# Tuning a nanobody against a cyanobacterial Trp-rich protein

The target, a TIGR02450 family Trp-rich protein from Cyanobacteriota: MAWRPARAWTSQRPVAGYRHFELITQGGRGPLRWVELAAVLAPSQRERVLWSELKDPSRWSSGWQSIPESDEDSSTQ

The starting nanobody: QLQLVESGGGLVQAGGSMRLSCAASRNRINELFGWHRQAPGKQRELVAKILNEYKTLADSVKGRFTISRDNTKNTVYLQMNSLKVEDTAVYYCAARDPLTSDDYWGQGTQVTVSS

Modelled complex:
């Protein structure tokens, strides 16, 4: 099966202060294929991410993974 | 399929407290859960969300409401303190599946705050 982007994503580092994202739309062709992700806790925050970046496990993990953020302020987001 | 059942609503005086519960038919730790409310003549609005260890509250309820989850009981709670007449609404529990993006809604529970 050809790879397809998951609906839910967790960034390995905060992106605009958020870690959990949901796929809203996608587009492009070939190596320029991309998704638009919205932060789950603040949906107005949108990020465009290439498919190639999503396939990089040092940057993204599929699903909404739990993240140990012992020194970060995340308690009320 | 996921089913959500709200409980804990009723009549309360302004300034009082109330806790709503949302029992889920299965434990899906990585699902997004939320509380929404709809007052008469108004659109449904988000009150609070919880995803893993992260929470967001609407500005109108920050400092008064708290959202929490007990995964051993498959239950999400909304603790409402310092209630105001404008908090009167039908409160709905909602969940979103991270794999399918399907939304699930409870039937709603009435909260009435009297002055």
């Amino acid at each position: 099966m050809a790879w397809r982007p998951a609906r839910a994503w967790t960034s390995q580092r905060p992106v605009a202060g958020y870690r959990h994202f949901e796929l809203i739309t996608q587009g492009g062709r070939g190596p320029l294929r991309w998704v638009e992700l919205a932060a789950v806790l603040a949906p107005s925050q949108r990020e465009r991410v290439l498919w190639s970046e999503l396939k990089d496990p040092s940057r993204w993990s599929s699903g909404w993974q739990s993240i140990p953020e012992s020194d970060e302020d995340s308690s009320t987001q | 399929q996921l089913q959500l059942v709200e409980s804990g609503g009723g009549l309360v005086q302004a300034g009082g407290s109330m806790r709503l519960s949302c029992a889920a038919s299965r434990n899906r730790i990585n699902e997004l859960f939320g509380w929404h409310r709809q007052a008469p003549g108004k659109q449904r609005e988000l009150v609070a969300k919880i995803l893993n260890e992260y929470k967001t509250l609407a500005d109108s309820v920050k400092g008064r409401f708290t959202i929490s989850r007990d995964n051993t009981k498959n239950t999400v709670y909304l603790q409402m303190n310092s209630l105001k007449v404008e908090d009167t609404a039908v409160y709905y529990c909602a969940a979103r599946d991270p794999l399918t993006s399907d939304d699930y809604w409870g039937q709603g529970t009435q909260v009435t705050v009297s002055s």

The target site spans strand residues A8, H20, E22 and L23 and loop residues including R7, V40, L41, W64, Q65, S66 and E69. Numbering is sequential along each chain, and residues are the binder's unless marked as the target's. All structures and outcomes here are computed predictions, untested by experiment.

Each candidate is built on and compared with the baseline, the best design so far. Initially that is the starting nanobody, which the model cannot place reliably.

## Y54->L, T56->Y, R96->N

Q: What if CDR2's tyrosine moves and CDR3 loses a charge?

A: Predicted binding is reduced. Neither version docks convincingly, so contacts cannot say why.

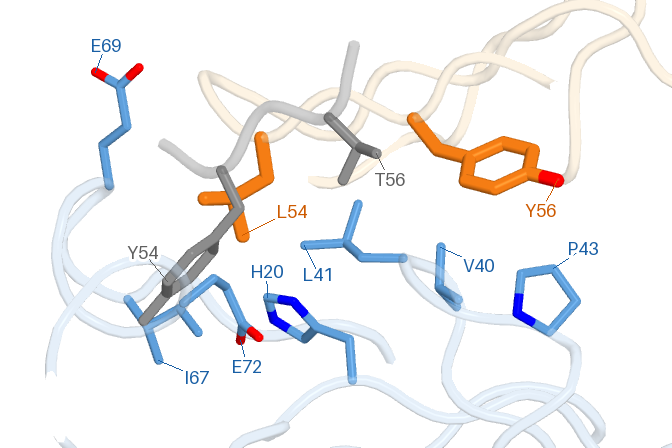
Y54->L and T56->Y near target H20, V40 and L41, with old side chains gray, new ones orange and target residues blue. These views use one predicted model apiece and draw its polar contacts as dashes; the text follows the consensus of the predictions, so the two can differ.

## L51->M, L99->V

Q: How do a flexible methionine in CDR2 and a smaller valine in CDR3 fare?

A: The candidate is less likely to bind, by the model, and its placement stays uncertain.

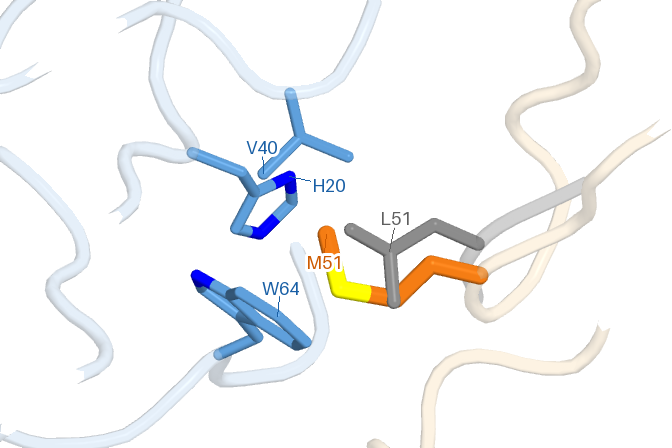
L51->M with target H20, V40 and W64.

## L32->G

Q: What does removing this CDR1 side chain do?

A: Predicted affinity falls. Glycine may loosen the loop, but there is no dependable complex to inspect.

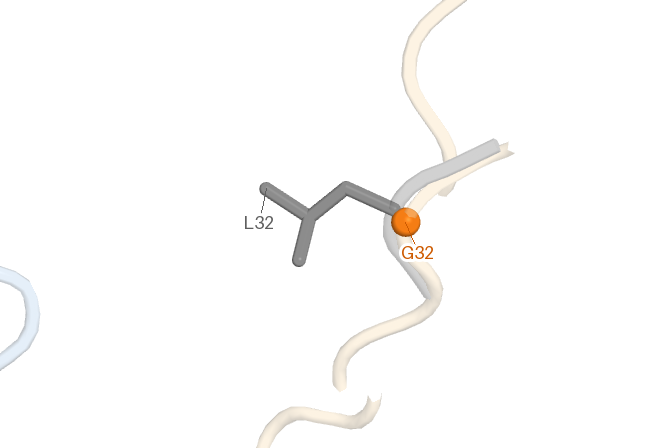
L32->G, with the old binder overlaid on the new pose and no target residue close enough to draw.

## L32->F, Y54->W, L57->V

Q: What about bulkier aromatics in CDR1 and CDR2, plus a trimmed position 57?

A: The combination is predicted to be deleterious, again without a settled binding mode.

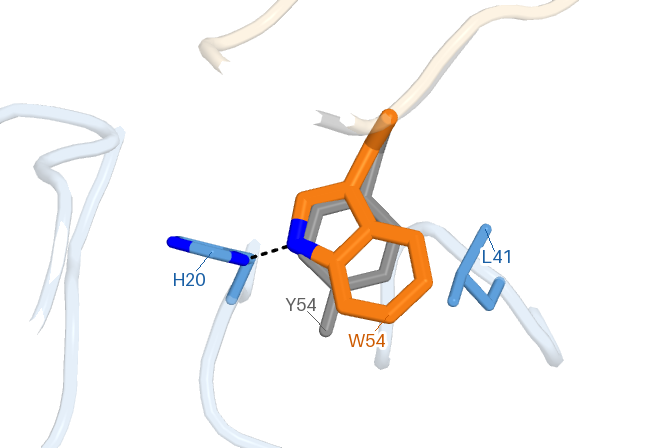
Y54->W near target H20 and L41, with the old binder overlaid on the new pose.

## K49->L, T56->Q, S101->L

Q: Suppose CDR2 and CDR3 each gain a leucine, with glutamine at 56?

A: Predicted binding drops, and the pose remains too uncertain to explain it.

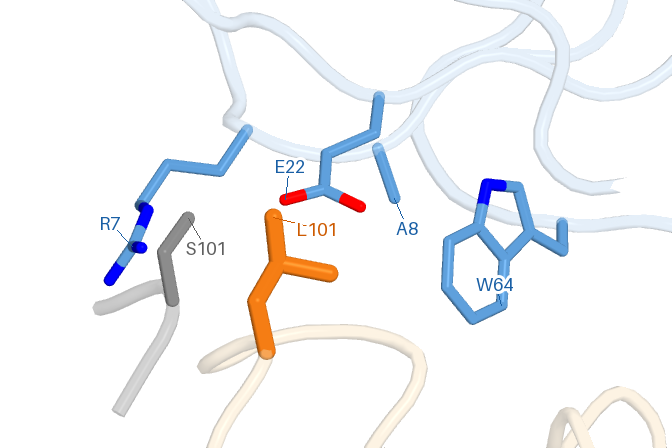
S101->L with target R7, E22 and W64.

## L51->I

Q: Does moving one methyl branch in CDR2 matter?

A: The modelled interface improves, making this the baseline. The nanobody now has a defined pose, with I51 against target H20, V40, L41 and W64. Branching nearer the backbone may suit the shape of this largely hydrophobic patch.

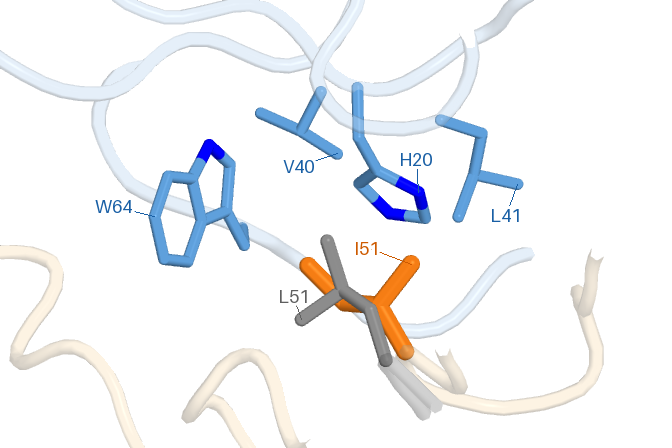
L51->I with target H20, V40, L41 and W64.

## N52->L, Y54->A

Q: What happens when two CDR2 positions turn aliphatic?

A: Predicted affinity falls. N52 hydrogen-bonds to target H20 and the backbone of target W64 and Q65, whereas leucine only rests against Q65. Alanine trades the tyrosine's contacts with target H20 and I67 for target Q77, and R96 leaves target W64. Any of these losses could contribute.

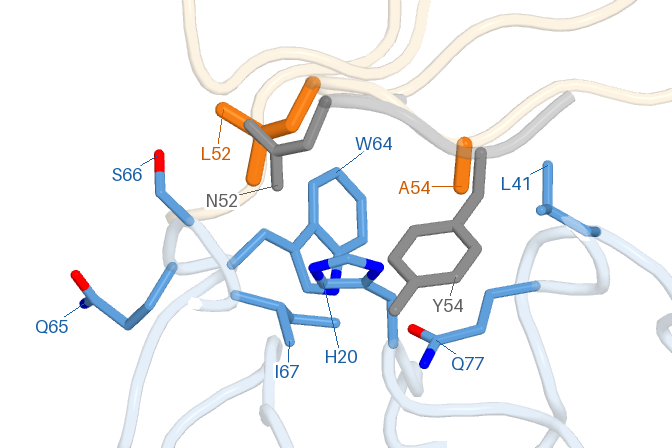
N52->L and Y54->A with target H20, Q65, I67 and Q77.

## K55->Q, L99->D

Q: What if CDR2 loses a positive charge and CDR3 gains a negative one?

A: Predicted affinity rises sharply, and both changes are kept. Before and after, position 55 only grazes target L41, and 99 target R7, so contacts explain little. A more negative binder may suit that arginine, but neither change is tested alone.

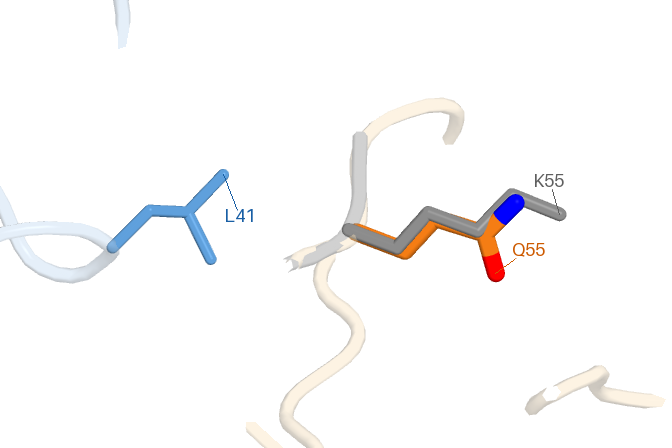
K55->Q beside target L41.

## N30->H, P98->A

Q: How do histidine in CDR1 and alanine in CDR3 work together?

A: The modelled interface deteriorates badly. Position 30 still brushes target W64 and S66, and 98 still meets W64. Elsewhere, E53 loses its hydrogen bond to target S66, which may contribute.

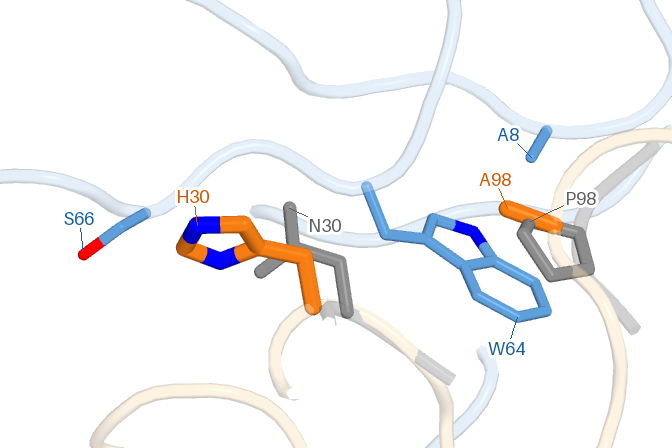
P98->A and N30->H with target A8, W64 and S66.

## I51->V, N52->I, Y54->G

Q: What if CDR2 shrinks on either side of a new isoleucine?

A: Predicted binding is greatly reduced. Valine keeps I51's partners, but the hydrogen bonds of N52 and E53 disappear. Glycine also gives up the tyrosine's packing against target R19, H20 and I67, plausibly a costly loss.

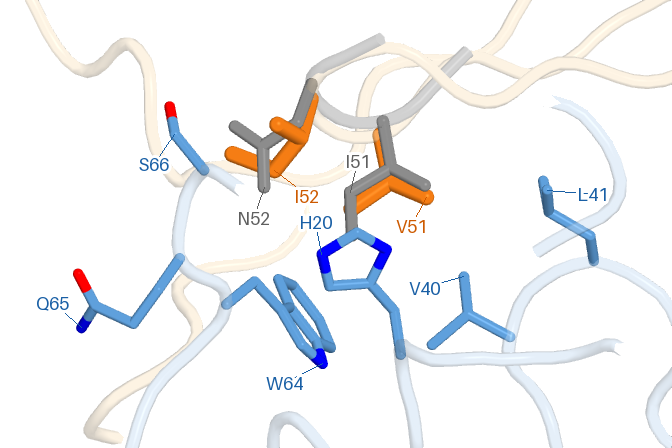
N52->I and I51->V with target H20, L41, W64 and Q65.

## N30->H

Q: What does the CDR1 histidine do alone?

A: It is predicted to be strongly deleterious on this baseline. Both residues merely skim target W64 and S66, leaving the cause unclear.

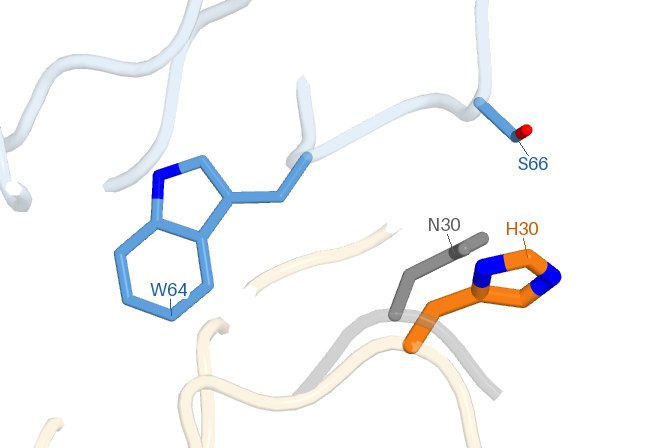
N30->H beside target W64 and S66.

## N30->H, N52->I

Q: And with isoleucine at 52?

A: The pair is much less likely to bind, by the model. H30 gains a hydrogen bond to the backbone of target W64. That apparently cannot offset the costs: the hydrogen bonds of N52 and E53 go, and Y54 parts from target R19.

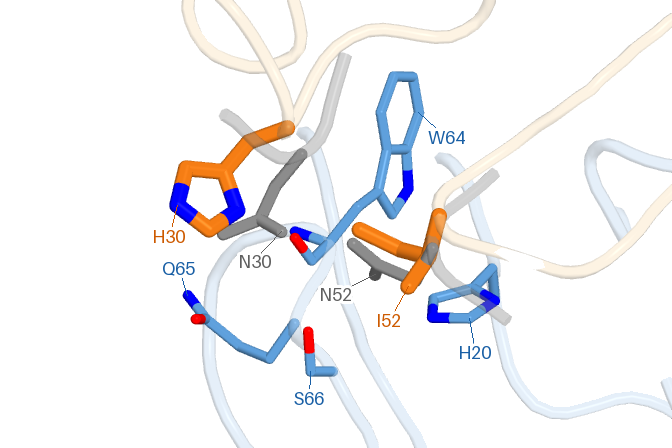
N52->I and N30->H with target H20, W64, Q65 and S66.

## N30->I, L32->Y, Q55->M

Q: What if two amides turn hydrophobic and position 32 becomes aromatic?

A: Predicted affinity plunges, and the defined pose is lost. L32 nestles against target V40 and W64, where tyrosine may be too bulky, though the other changes could share responsibility.

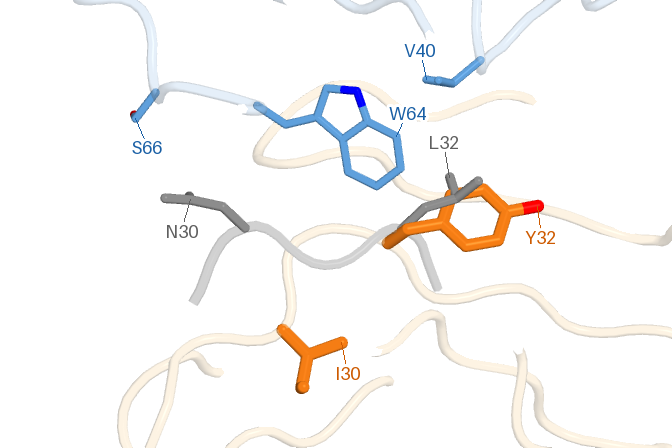
L32->Y and N30->I overlaid on the earlier pose, with target V40, W64 and S66.

## Q55->W, P98->V, T100->Q

Q: How does a CDR2 tryptophan fare alongside two CDR3 changes?

A: Predicted binding is reduced. Positions 55 and 100 stay peripheral, and V98 touches target A8 as well as W64. However, K49 loses its packing against target L41, and removing proline may loosen CDR3.

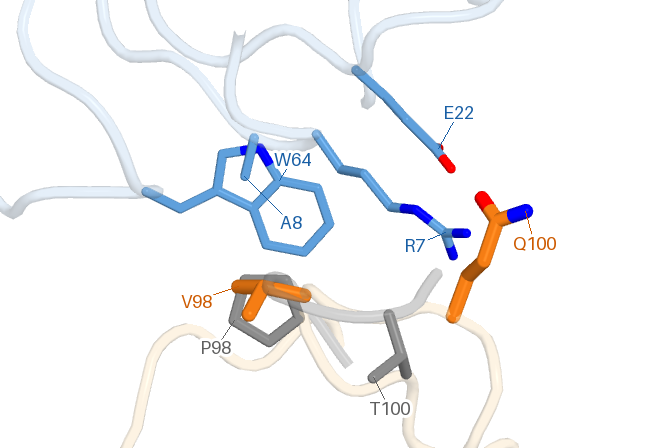
P98->V and T100->Q with target R7, A8 and W64.

## N52->I, S101->L

Q: What if a polar residue turns hydrophobic in both CDR2 and CDR3?

A: Predicted binding is improved, and both changes join the baseline. Serine contacts only target R7, while leucine also reaches target E22 and W64. I52 lies against target H20, Q65 and S66. The hydrogen bonds of N52 and E53 are lost, but Y54, leaving target R19, gains one to target E69. Broader CDR3 packing may pay for the losses, although neither change is isolated.

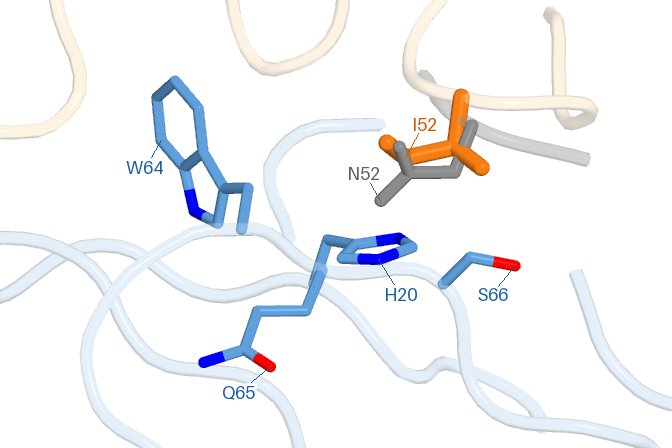
N52->I with target H20, W64, Q65 and S66.

## P98->A

Q: Does the CDR3 proline ring matter here?

A: Predicted binding is essentially unchanged, and the baseline keeps proline. Alanine preserves the contact with target W64. K49 again loses its packing against target L41, suggesting that this loss alone costs little.

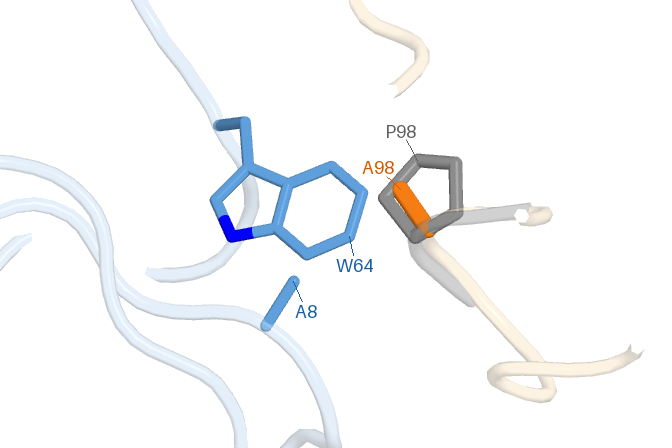
P98->A beside target A8 and W64.

## R28->V, N30->H, F33->V

Q: What about H30 with two new valines in CDR1?

A: Predicted affinity rises, and all three are carried forward. H30 hydrogen-bonds to the backbone of target W64, while I51 loses touch with target V40. That bond also appears in the unfavorable N30->H, N52->I pair, so it cannot be the whole explanation. Positions 28 and 33 make no lasting target contact before or after. The valines may reshape the loop, or L101 may alter the context.

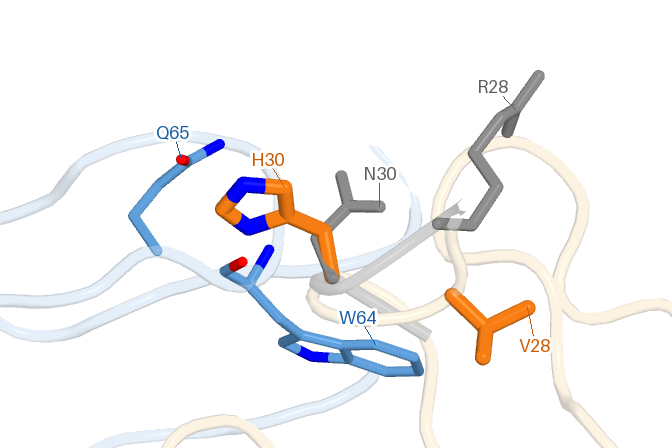
N30->H and R28->V with target W64 and Q65.

## L32->F

Q: How does phenylalanine alone fare at 32?

A: The modelled interface deteriorates severely, leaving no reliable pose. The ring probably overfills the space leucine occupies against target V40 and W64.

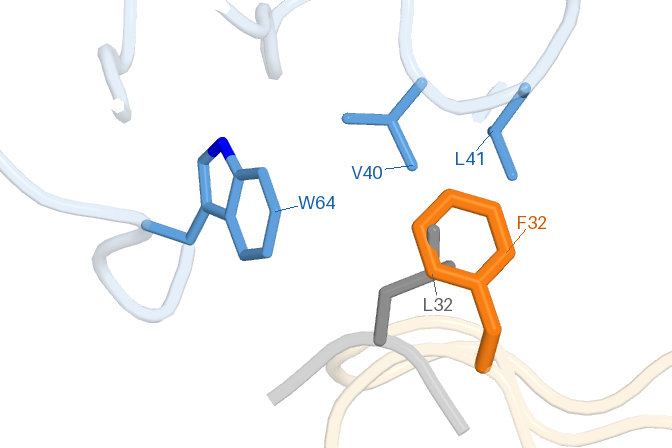
L32->F with target V40, L41 and W64.

## K49->H, D97->G, L101->H

Q: What if CDR2 and CDR3 each take a histidine, with glycine at 97?

A: Predicted binding is greatly reduced. H49 lacks lysine's hydrogen bond to the backbone of target V40 and scarcely reaches target L41. H101 gives up target R7, E22 and W64, R96 also leaves that tryptophan, and position 97 stays marginal. These losses likely outweigh I51 regaining target V40.

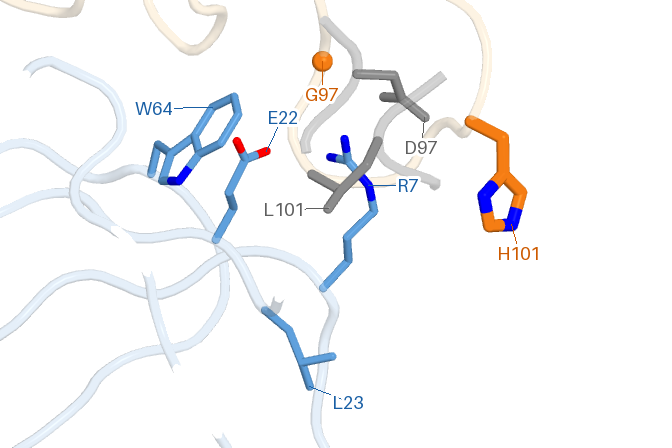
L101->H and D97->G with target R7, E22 and W64.

## What this target wants

The best design carries R28->V, N30->H, F33->V, L51->I, N52->I, K55->Q, L99->D and S101->L. It has a confidently modelled interface and is far more likely to bind than the start, by the model.

Its sequence: QLQLVESGGGLVQAGGSMRLSCAASRNVIHELVGWHRQAPGKQRELVAKIIIEYQTLADSVKGRFTISRDNTKNTVYLQMNSLKVEDTAVYYCAARDPDTLDDYWGQGTQVTVSS

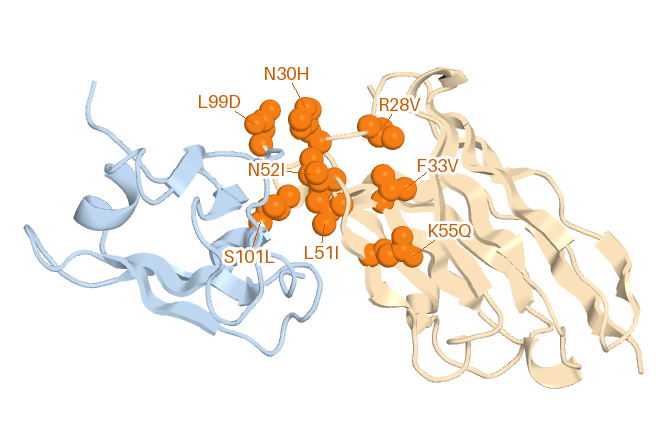
The final complex, with the target pale blue, the binder pale orange and changed side chains as orange spheres.

The predictions favor surrounding target W64 with nonpolar surface: leucines at 32 and 101, isoleucine at 51, and proline or alanine at 98. CDR2 extends the interface, with I51, I52 and the Y54 ring against target H20, and K49, I51 and T56 against target L41.

Polar contacts complete the modelled fit. R96 forms a salt bridge with target E22, and Y54 hydrogen-bonds to target E69. K49, H30 and the backbone of P98 bond to the target backbone at V40, W64 and A8, respectively. At the edge, neutral Q55 and acidic D99 are favored as a pair.

The predictions argue against aromatics at 32 and, less directly, against shrinking Y54 or putting histidines at 49 and 101. H30 and I52 are favored only in particular combinations, so they are best kept with the changes that accompany them here.